# Design review: a minibinder against an anti-sigma factor antagonist

The binder covers a largely helical face of its target, an anti-sigma factor antagonist from the Bacteroidota/Chlorobiota group. Leucines form a hydrophobic patch there, bordered by serines, charged side chains and a loop.

Target sequence: MKYSIDKQERYSLVILHEEKLDTTLAPKLKSELITLHAEGVKNIVLDVSEVKYIDSSGLSSLLVGNRILTEDGGIFVIASPTEHVQKLIKISQLDNVLSILPSREEAIDAVFMNEIENDLNSGDNLN

Starting binder, 70 residues: SREAVRKAPEEVEKYLPRFLRAIEEAKEEFGGDGGPAVQALISLLISLLIDIFIDSLQYNLAKEARRRNQ

This is the structural model for those sequences.
Amino acid sequence: MKYSIDKQERYSLVILHEEKLDTTLAPKLKSELITLHAEGVKNIVLDVSEVKYIDSSGLSSLLVGNRILTEDGGIFVIASPTEHVQKLIKISQLDNVLSILPSREEAIDAVFMNEIENDLNSGDNLN
Amino acid sequence: SREAVRKAPEEVEKYLPRFLRAIEEAKEEFGGDGGPAVQALISLLISLLIDIFIDSLQYNLAKEARRRNQ
Repeated sequence: MKYSIDKQERYSLVILHEEKLDTTLAPKLKSELITLHAEGVKNIVLDVSEVKYIDSSGLSSLLVGNRILTEDGGIFVIASPTEHVQKLIKISQLDNVLSILPSREEAIDAVFMNEIENDLNSGDNLN
Repeated sequence: SREAVRKAPEEVEKYLPRFLRAIEEAKEEFGGDGGPAVQALISLLISLLIDIFIDSLQYNLAKEARRRNQ
């Protein structure tokens, strides 16, 4: 599986360099997301701008990432989906389950907004 | 292990009403039963539910194993 990981202080950026997120790739993506979370990564931005096709296995891998990170108070943000990928997520009624943003920059902003919300909810006296 | 198996259907139940809504909306958009387009969506969502079940079972079992090793 071709991908790159850019580890930052508050998130990891995972960029898929594959045109298809299907049964040949989805198990590897699930394994990588689990590994990153086990290493302490709390927030992941998954850049899917190169992905032109997704099937049920691909959708399941996104749900795995979402479950793992959100159960631990982090977020999993899908960035830059192509028209086909975005349409399939919407027709499957997953567009309000998954965090989806049209650009990498907006996805990174969502990470920082989630961290601010977590600080306020944890009882930190920020105001 | 019994708890892990019991919890996997709970994750499927979380998504099932959502997928039933998706099928109903597709039928309305494509005029009644929708023919090939609605059937393709049904097939995709069935496969996705199976994957959700398998993934949830594997996740719950791995989580149990970690707790026992701690």

The binder's first helix lies against the target loop around Gln93 and Leu94. Its second runs from target Ile91 across Leu63 to Arg67 and Glu71. All structures and binding effects here, however plausible, are computed rather than measured. Each mutant is made from, and compared with, the working design, meaning the best binder so far.

## Isoleucine 52 to lysine

Binder Ile52, in the second helix, rests against target Leu63. Lysine is modeled in its place, and it appears to impair binding severely. No reliable complex emerges, probably because burying a charge against leucine is costly.

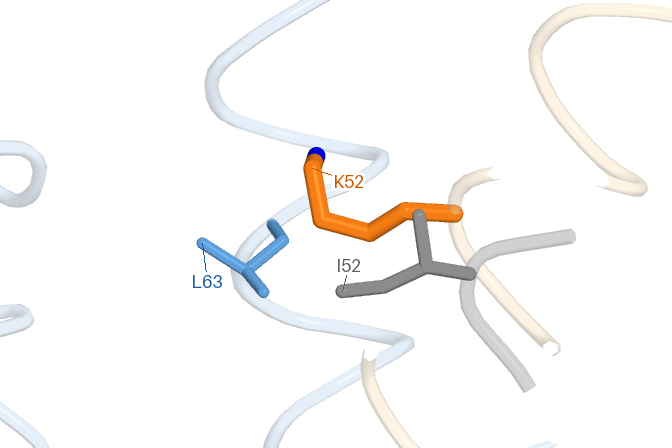
Isoleucine 52 to lysine beside target Leu63, with the old side chain gray, the new one orange and target residues blue. These views use one predicted model apiece and draw its polar contacts as dashes; the text follows the consensus of the predictions, so the two can differ.

## Isoleucine 52 to asparagine, aspartate 55 to serine, lysine 63 to glutamine

Binder Ile52 touches target Leu63, while binder Asp55 and Lys63 form salt bridges to target Lys30 and Glu71. The predicted binding call is a large loss. The pose is uncertain, and lost hydrophobic contact or lost charge pairing could each be responsible.

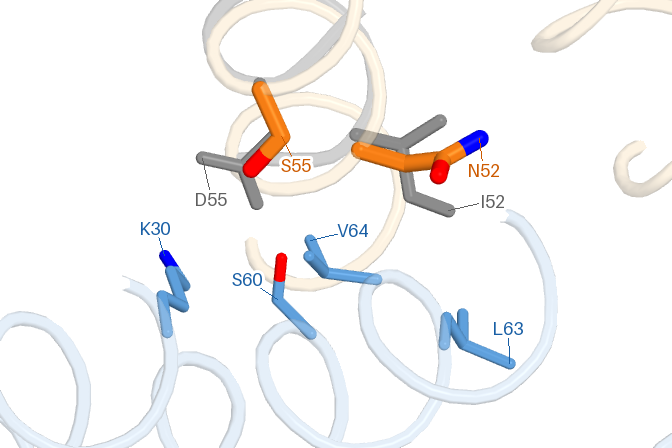
Aspartate 55 to serine and isoleucine 52 to asparagine, overlaid on the earlier pose, with target Lys30, Leu63 and Val64.

## Tyrosine 59 to glutamine

Binder Tyr59 lies against target Arg67 and Ile68 and hydrogen-bonds to Glu71. It is changed to glutamine, and the predicted result is essentially no net effect, so tyrosine stays.

The glutamine hydrogen-bonds to target Arg67, perhaps compensating for the missing ring. Elsewhere, binder Lys63 approaches that similarly charged arginine, and binder Asp55 loses its hydrogen bond to target Ser60.

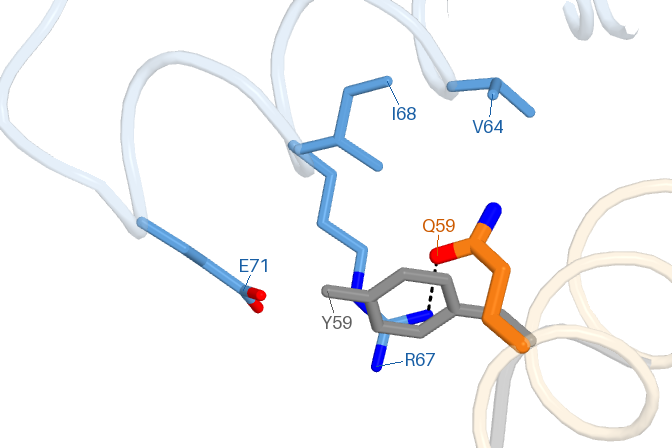
Tyrosine 59 to glutamine, with target Arg67, Ile68 and Glu71.

## Arginine 18 to methionine, leucine 44 to valine, leucine 48 to tryptophan

Binder Arg18 hydrogen-bonds to the target loop. Binder Leu44 meets target Leu88, and binder Leu48 covers target Ser56, Leu59 and Ser60. This mutant's computed classification is strongly affinity-reducing. It has no dependable placement; tryptophan may crowd the center, though its effect is not isolated.

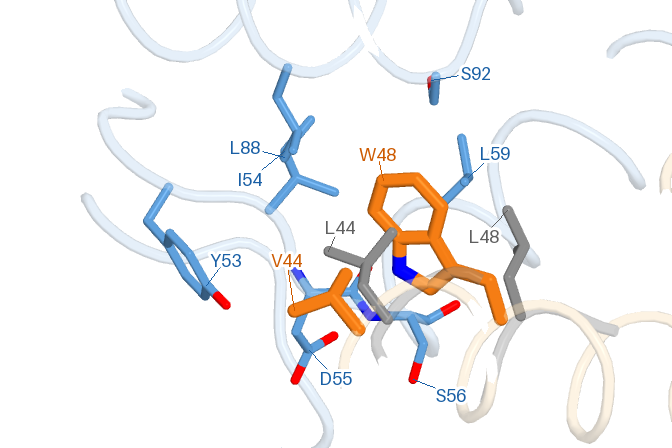
Leucine 48 to tryptophan and leucine 44 to valine, with target Ser56, Leu59 and Leu88.

## Phenylalanine 19 to lysine, serine 47 to glutamine, serine 56 to tyrosine

Binder Phe19 contacts target Leu94, binder Ser47 grazes target Ser56, and the binder's own Ser56 hydrogen-bonds to target Arg67. Given these substitutions, expected binding is greatly diminished. The docking is unresolved, and a lysine facing leucine is one plausible cause.

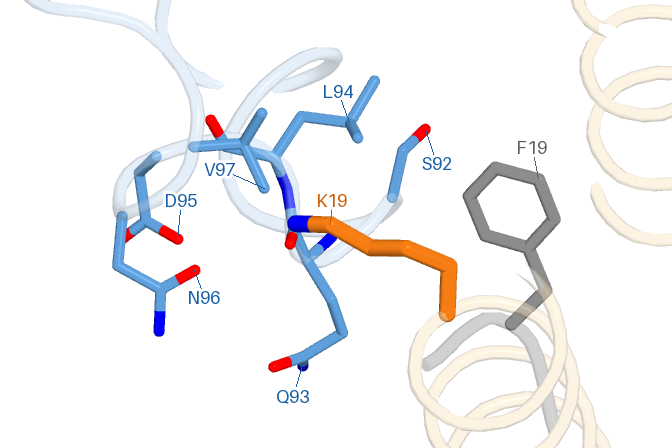
Phenylalanine 19 to lysine, overlaid on the earlier pose, with target Gln93, Leu94 and Val97.

## Arginine 18 to serine

Binder Arg18, in the first helix, lies along target Gln93 and Val97, hydrogen-bonding to the Gln93 backbone and to Asn96. If serine replaces it, the working design is predicted to remain the better binder. Serine only brushes target Gln93, which suggests that holding this loop takes arginine's reach and hydrogen-bond donors.

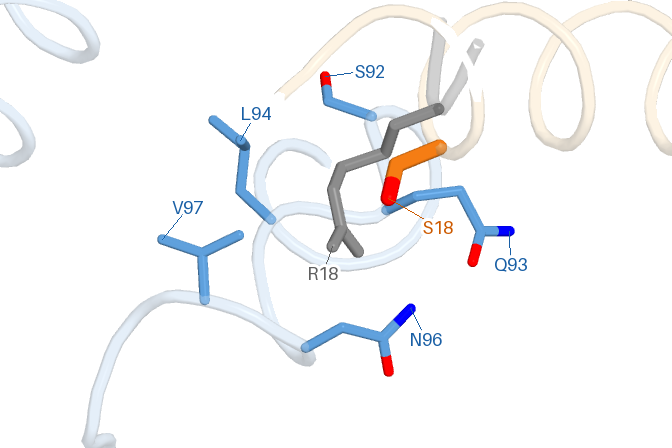
Arginine 18 to serine, with target Gln93, Asn96 and Val97.

## Aspartate 55 to isoleucine

Binder Asp55 pairs with target Lys30, touches Val64 and hydrogen-bonds to Ser60. Modeling isoleucine here appears to weaken binding sharply.

Isoleucine touches the same residues but makes neither polar interaction. The salt bridge is probably the greater loss, since the hydrogen bond also disappears in the glutamine 59 mutant at no evident cost.

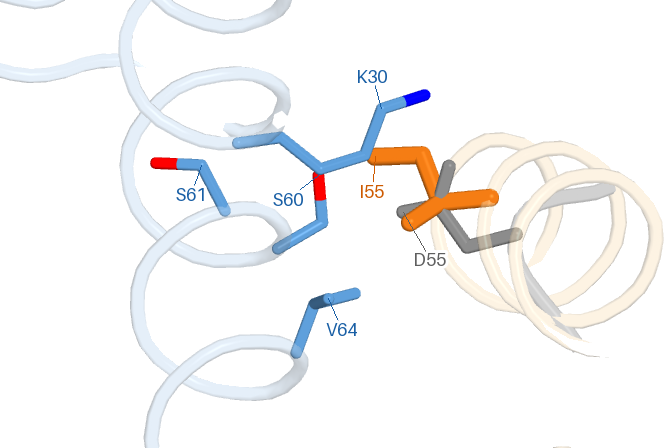
Aspartate 55 to isoleucine, with target Lys30, Ser60 and Val64.

## Tyrosine 59 to arginine

Binder Tyr59 spans target Arg67, Ile68 and Glu71. For arginine, the computed binding call is a loss.

The new side chain forms a salt bridge with target Glu71 but sits near target Arg67, which loses its hydrogen bond to binder Ser56. Repulsion between the arginines would explain why neutral glutamine is better tolerated.

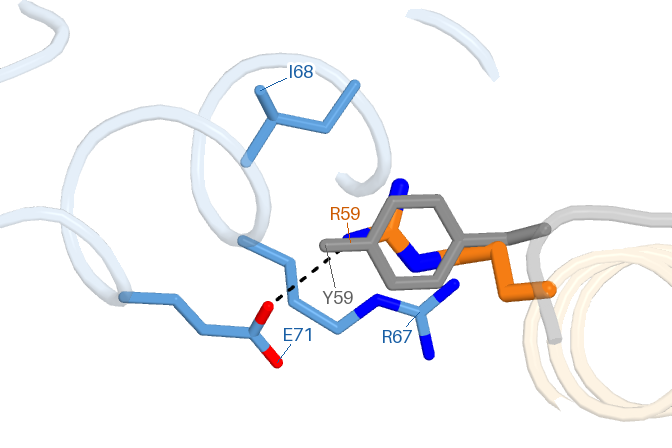
Tyrosine 59 to arginine, with target Arg67, Ile68 and Glu71.

## Aspartate 51 to leucine

Binder Asp51, in the second helix, touches target Ser60. Changing it to leucine enhances predicted binding, and this mutant becomes the working design.

Leucine extends across target Ser56, Ser57 and Ser60, although binder Asp55 gives up its hydrogen bond to the last of these. The likely benefit is broader packing, together with removal of a charge that has no positive partner on the target.

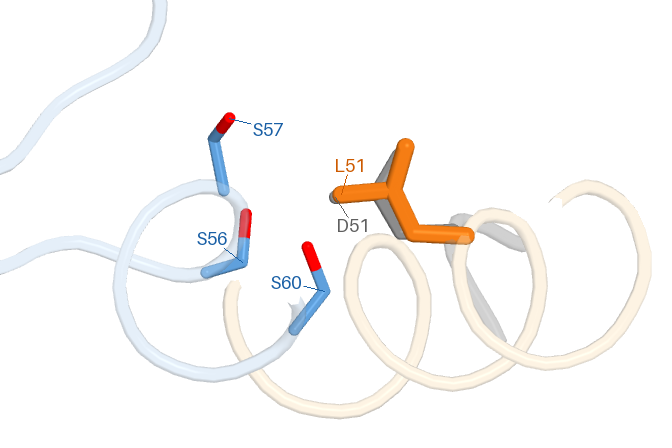
Aspartate 51 to leucine, with target Ser56, Ser57 and Ser60.

## Tyrosine 15 to glutamate, arginine 18 to histidine, leucine 44 to valine

Binder Tyr15 nestles among target Leu63, Leu94 and Val97, while binder Arg18 holds the loop and binder Leu44 meets target Leu88. The prediction classes this mutant as markedly affinity-reducing. No trustworthy pose results; glutamate seems poorly suited to such hydrophobic neighbors, but the other substitutions may contribute.

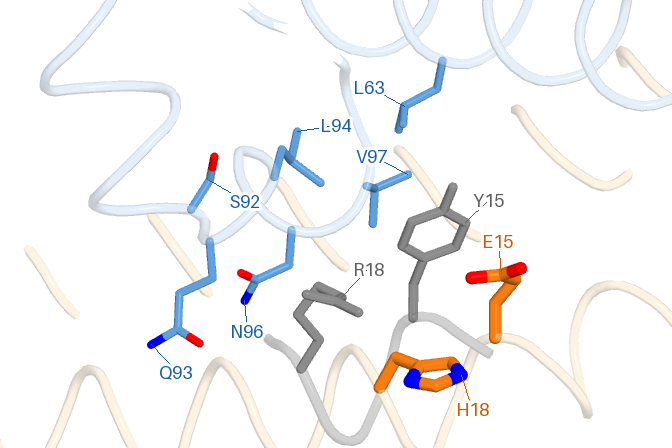
Arginine 18 to histidine and tyrosine 15 to glutamate, with target Leu63, Gln93, Leu94 and Val97.

## Alanine 22 to glutamine, leucine 44 to asparagine, leucine 51 to serine

Binder Ala22 sits against target Ser92 and Gln93, and the two leucines cover target Leu88 and the serine patch. With these replacements, the model expects much weaker binding. The arrangement is uncertain, possibly because polar groups replace nonpolar packing at several sites.

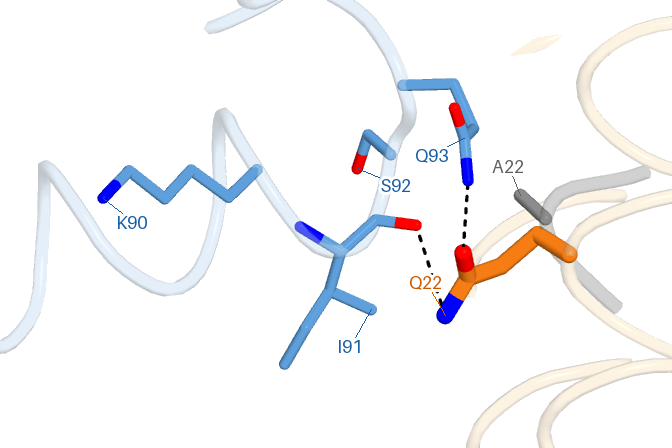
Alanine 22 to glutamine, with target Ile91, Ser92 and Gln93.

## Proline 9 to methionine, glycine 35 to serine, serine 47 to glycine

Binder Pro9, in the first helix, and Gly35, in a loop, make no consistent target contact; binder Ser47 skims target Ser56. With these substitutions, the working design is predicted to be outperformed, so all three are carried forward.

The new residues add no contacts themselves. However, binder Leu44 gains a backbone hydrogen bond with target Ser56, and binder Leu48 shifts from that serine to target Leu63. Glycine may allow a closer approach, and removing proline may steady the first helix, but no substitution can be credited alone.

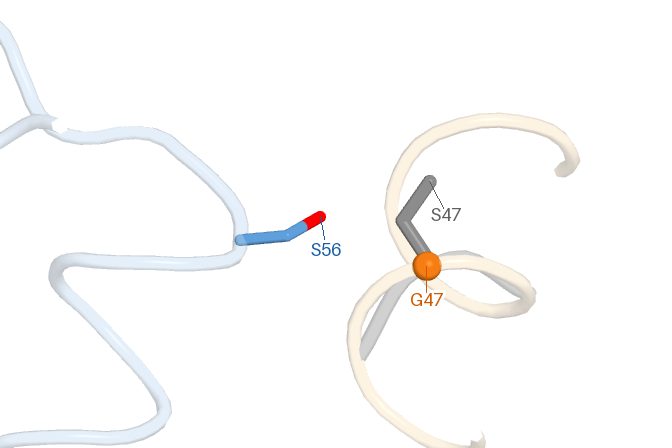
Serine 47 to glycine, with target Ser56.

## Arginine 18 to isoleucine, alanine 22 to leucine, leucine 44 to histidine

Binder Arg18 and Ala22 both touch target Gln93, while binder Leu44 engages target Ser56 and Leu88. As modeled, the combination appears to damage binding badly. No convincing complex forms, perhaps through lost loop hydrogen bonds and crowding where alanine fits.

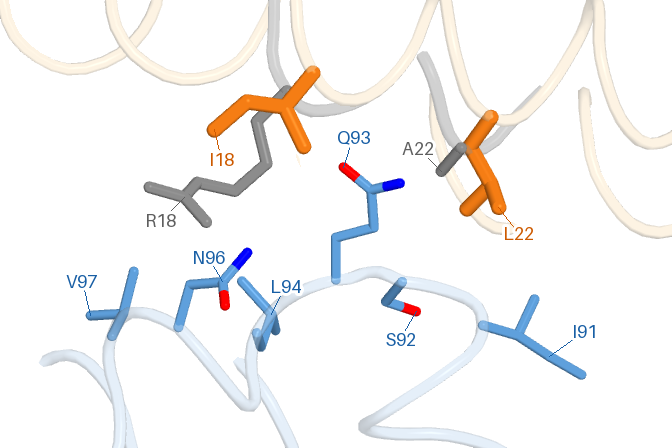
Arginine 18 to isoleucine and alanine 22 to leucine, with target Ser92, Gln93 and Asn96.

## Glutamate 25 to serine, leucine 44 to phenylalanine, serine 56 to threonine

Binder Glu25 and Ser56 hydrogen-bond to target Gln93 and Arg67 respectively, and binder Leu44 meets target Ser56 and Leu88. The predicted verdict on binding is a heavy loss.

Phenylalanine reaches target Asp55, Ser56, Leu59 and Leu88, but the hydrogen bonds at the substituted positions disappear, as does that between binder Tyr59 and target Glu71. The ring may displace the helix, though the accompanying substitutions could also explain the result.

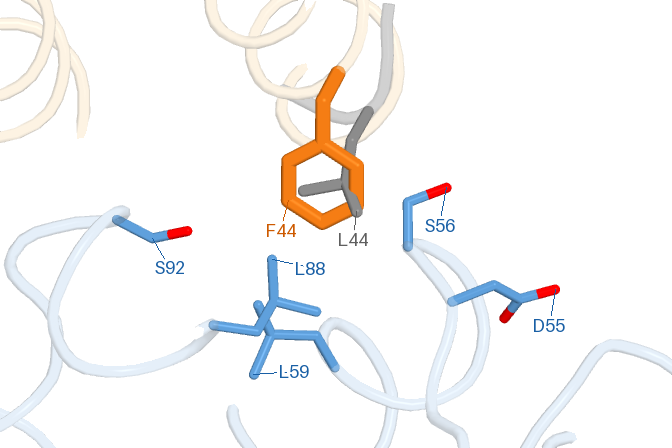
Leucine 44 to phenylalanine, with target Asp55, Ser56, Leu59 and Leu88.

## Tyrosine 15 to tryptophan, leucine 48 to serine, aspartate 55 to glycine

Binder Tyr15 and Leu48 converge on target Leu63, and binder Asp55 pairs with target Lys30. All three are changed, and a severe predicted impairment follows. The binder cannot be placed reliably, plausibly because central packing and the salt bridge go together.

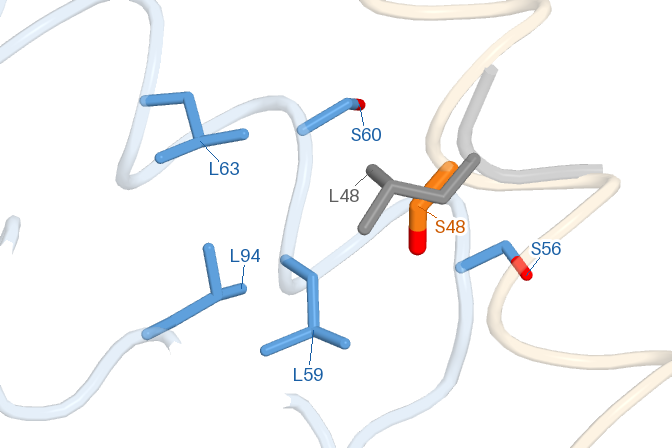
Leucine 48 to serine, overlaid on the earlier pose, with target Leu59, Ser60 and Leu63.

## Leucine 45 to histidine

Binder Leu45 rests against target Ser92. The histidine mutant is computed to be strongly affinity-reducing.

Histidine keeps that contact, yet target Ser56 loses its hydrogen bond with binder Leu44 and trades contact with binder Leu51 for Leu48. The polar ring may fit poorly enough to reseat the second helix.

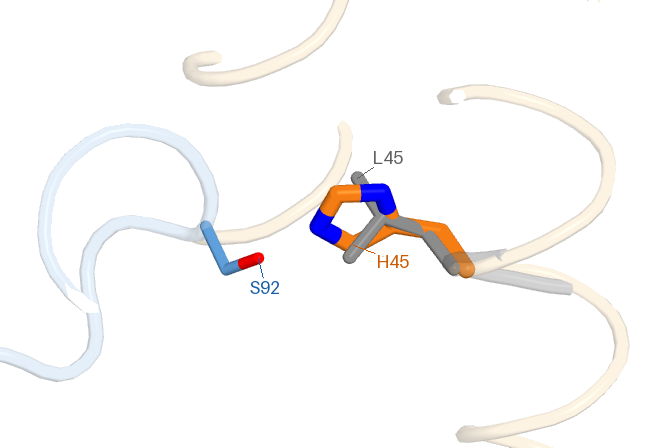
Leucine 45 to histidine, with target Ser92.

## Phenylalanine 19 to arginine, leucine 44 to phenylalanine, asparagine 60 to valine

Binder Phe19 and Leu44 cover target Leu94 and Leu88, and binder Asn60 hydrogen-bonds to target Arg67. Given this set, far poorer binding is expected. The pose is undetermined, as in the other mutant with a positive charge at binder position 19, although neither isolates that charge.

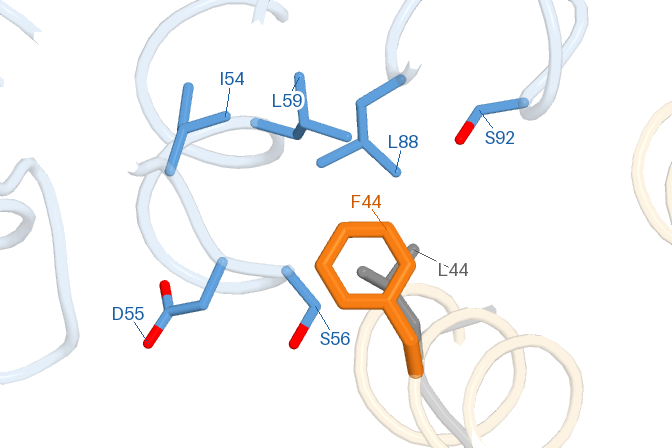
Leucine 44 to phenylalanine, with target Ile54, Ser56, Leu59 and Leu88.

## Glutamate 25 to aspartate, leucine 41 to glutamate, serine 56 to alanine

Binder Glu25 and Ser56 hydrogen-bond to target Gln93 and Arg67, while binder Leu41 leans on target Ile91. If these substitutions go ahead, the working design is predicted to remain the stronger binder.

Aspartate preserves its hydrogen bond and glutamate still touches target Ile91, but alanine scarcely reaches target Arg67. Binder Ala22 and Leu48 also lose contact with target Ser92 and Leu63. The cost may come from the missing hydrogen bond or from a charge beside isoleucine.

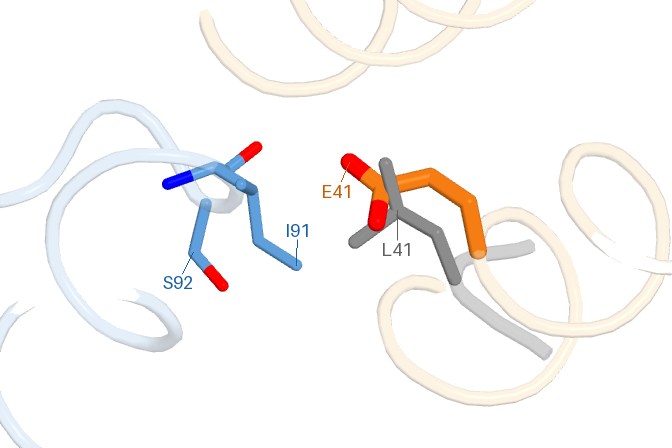
Leucine 41 to glutamate, with target Ile91 and Ser92.

## The resulting design and the target's preferences

The best design combines aspartate 51 to leucine with proline 9 to methionine, glycine 35 to serine and serine 47 to glycine. Its predicted binding is far better than the starting binder's, and its interface is modeled with confidence.

Final sequence: SREAVRKAMEEVEKYLPRFLRAIEEAKEEFGGDGSPAVQALISLLIGLLILIFIDSLQYNLAKEARRRNQ

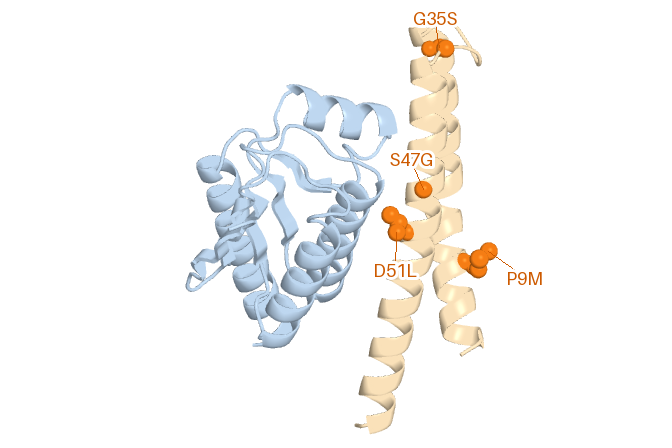
The final complex, with the target pale blue, the binder pale orange and side chains that differ from the start as orange spheres.

The predictions favor a nonpolar face on the binder's second helix: leucine at 45 against target Ser92, leucine at 51 over the serine patch, and isoleucine at 52 against target Leu63. Binder Tyr15, Phe19, Leu41, Leu44 and Leu48 complete the hydrophobic surface, with small residues at 22 and 47, though the evidence for these comes only from combined substitutions.

Around that core, they favor a long hydrogen-bond donor, binder Arg18, for the target loop, and an acid, binder Asp55, for target Lys30. Binder position 59 accepts tyrosine or glutamine. They disfavor a positive charge there beside target Arg67, charged or polar groups in the hydrophobic core and, less certainly, bulky rings at binder positions 44 and 48.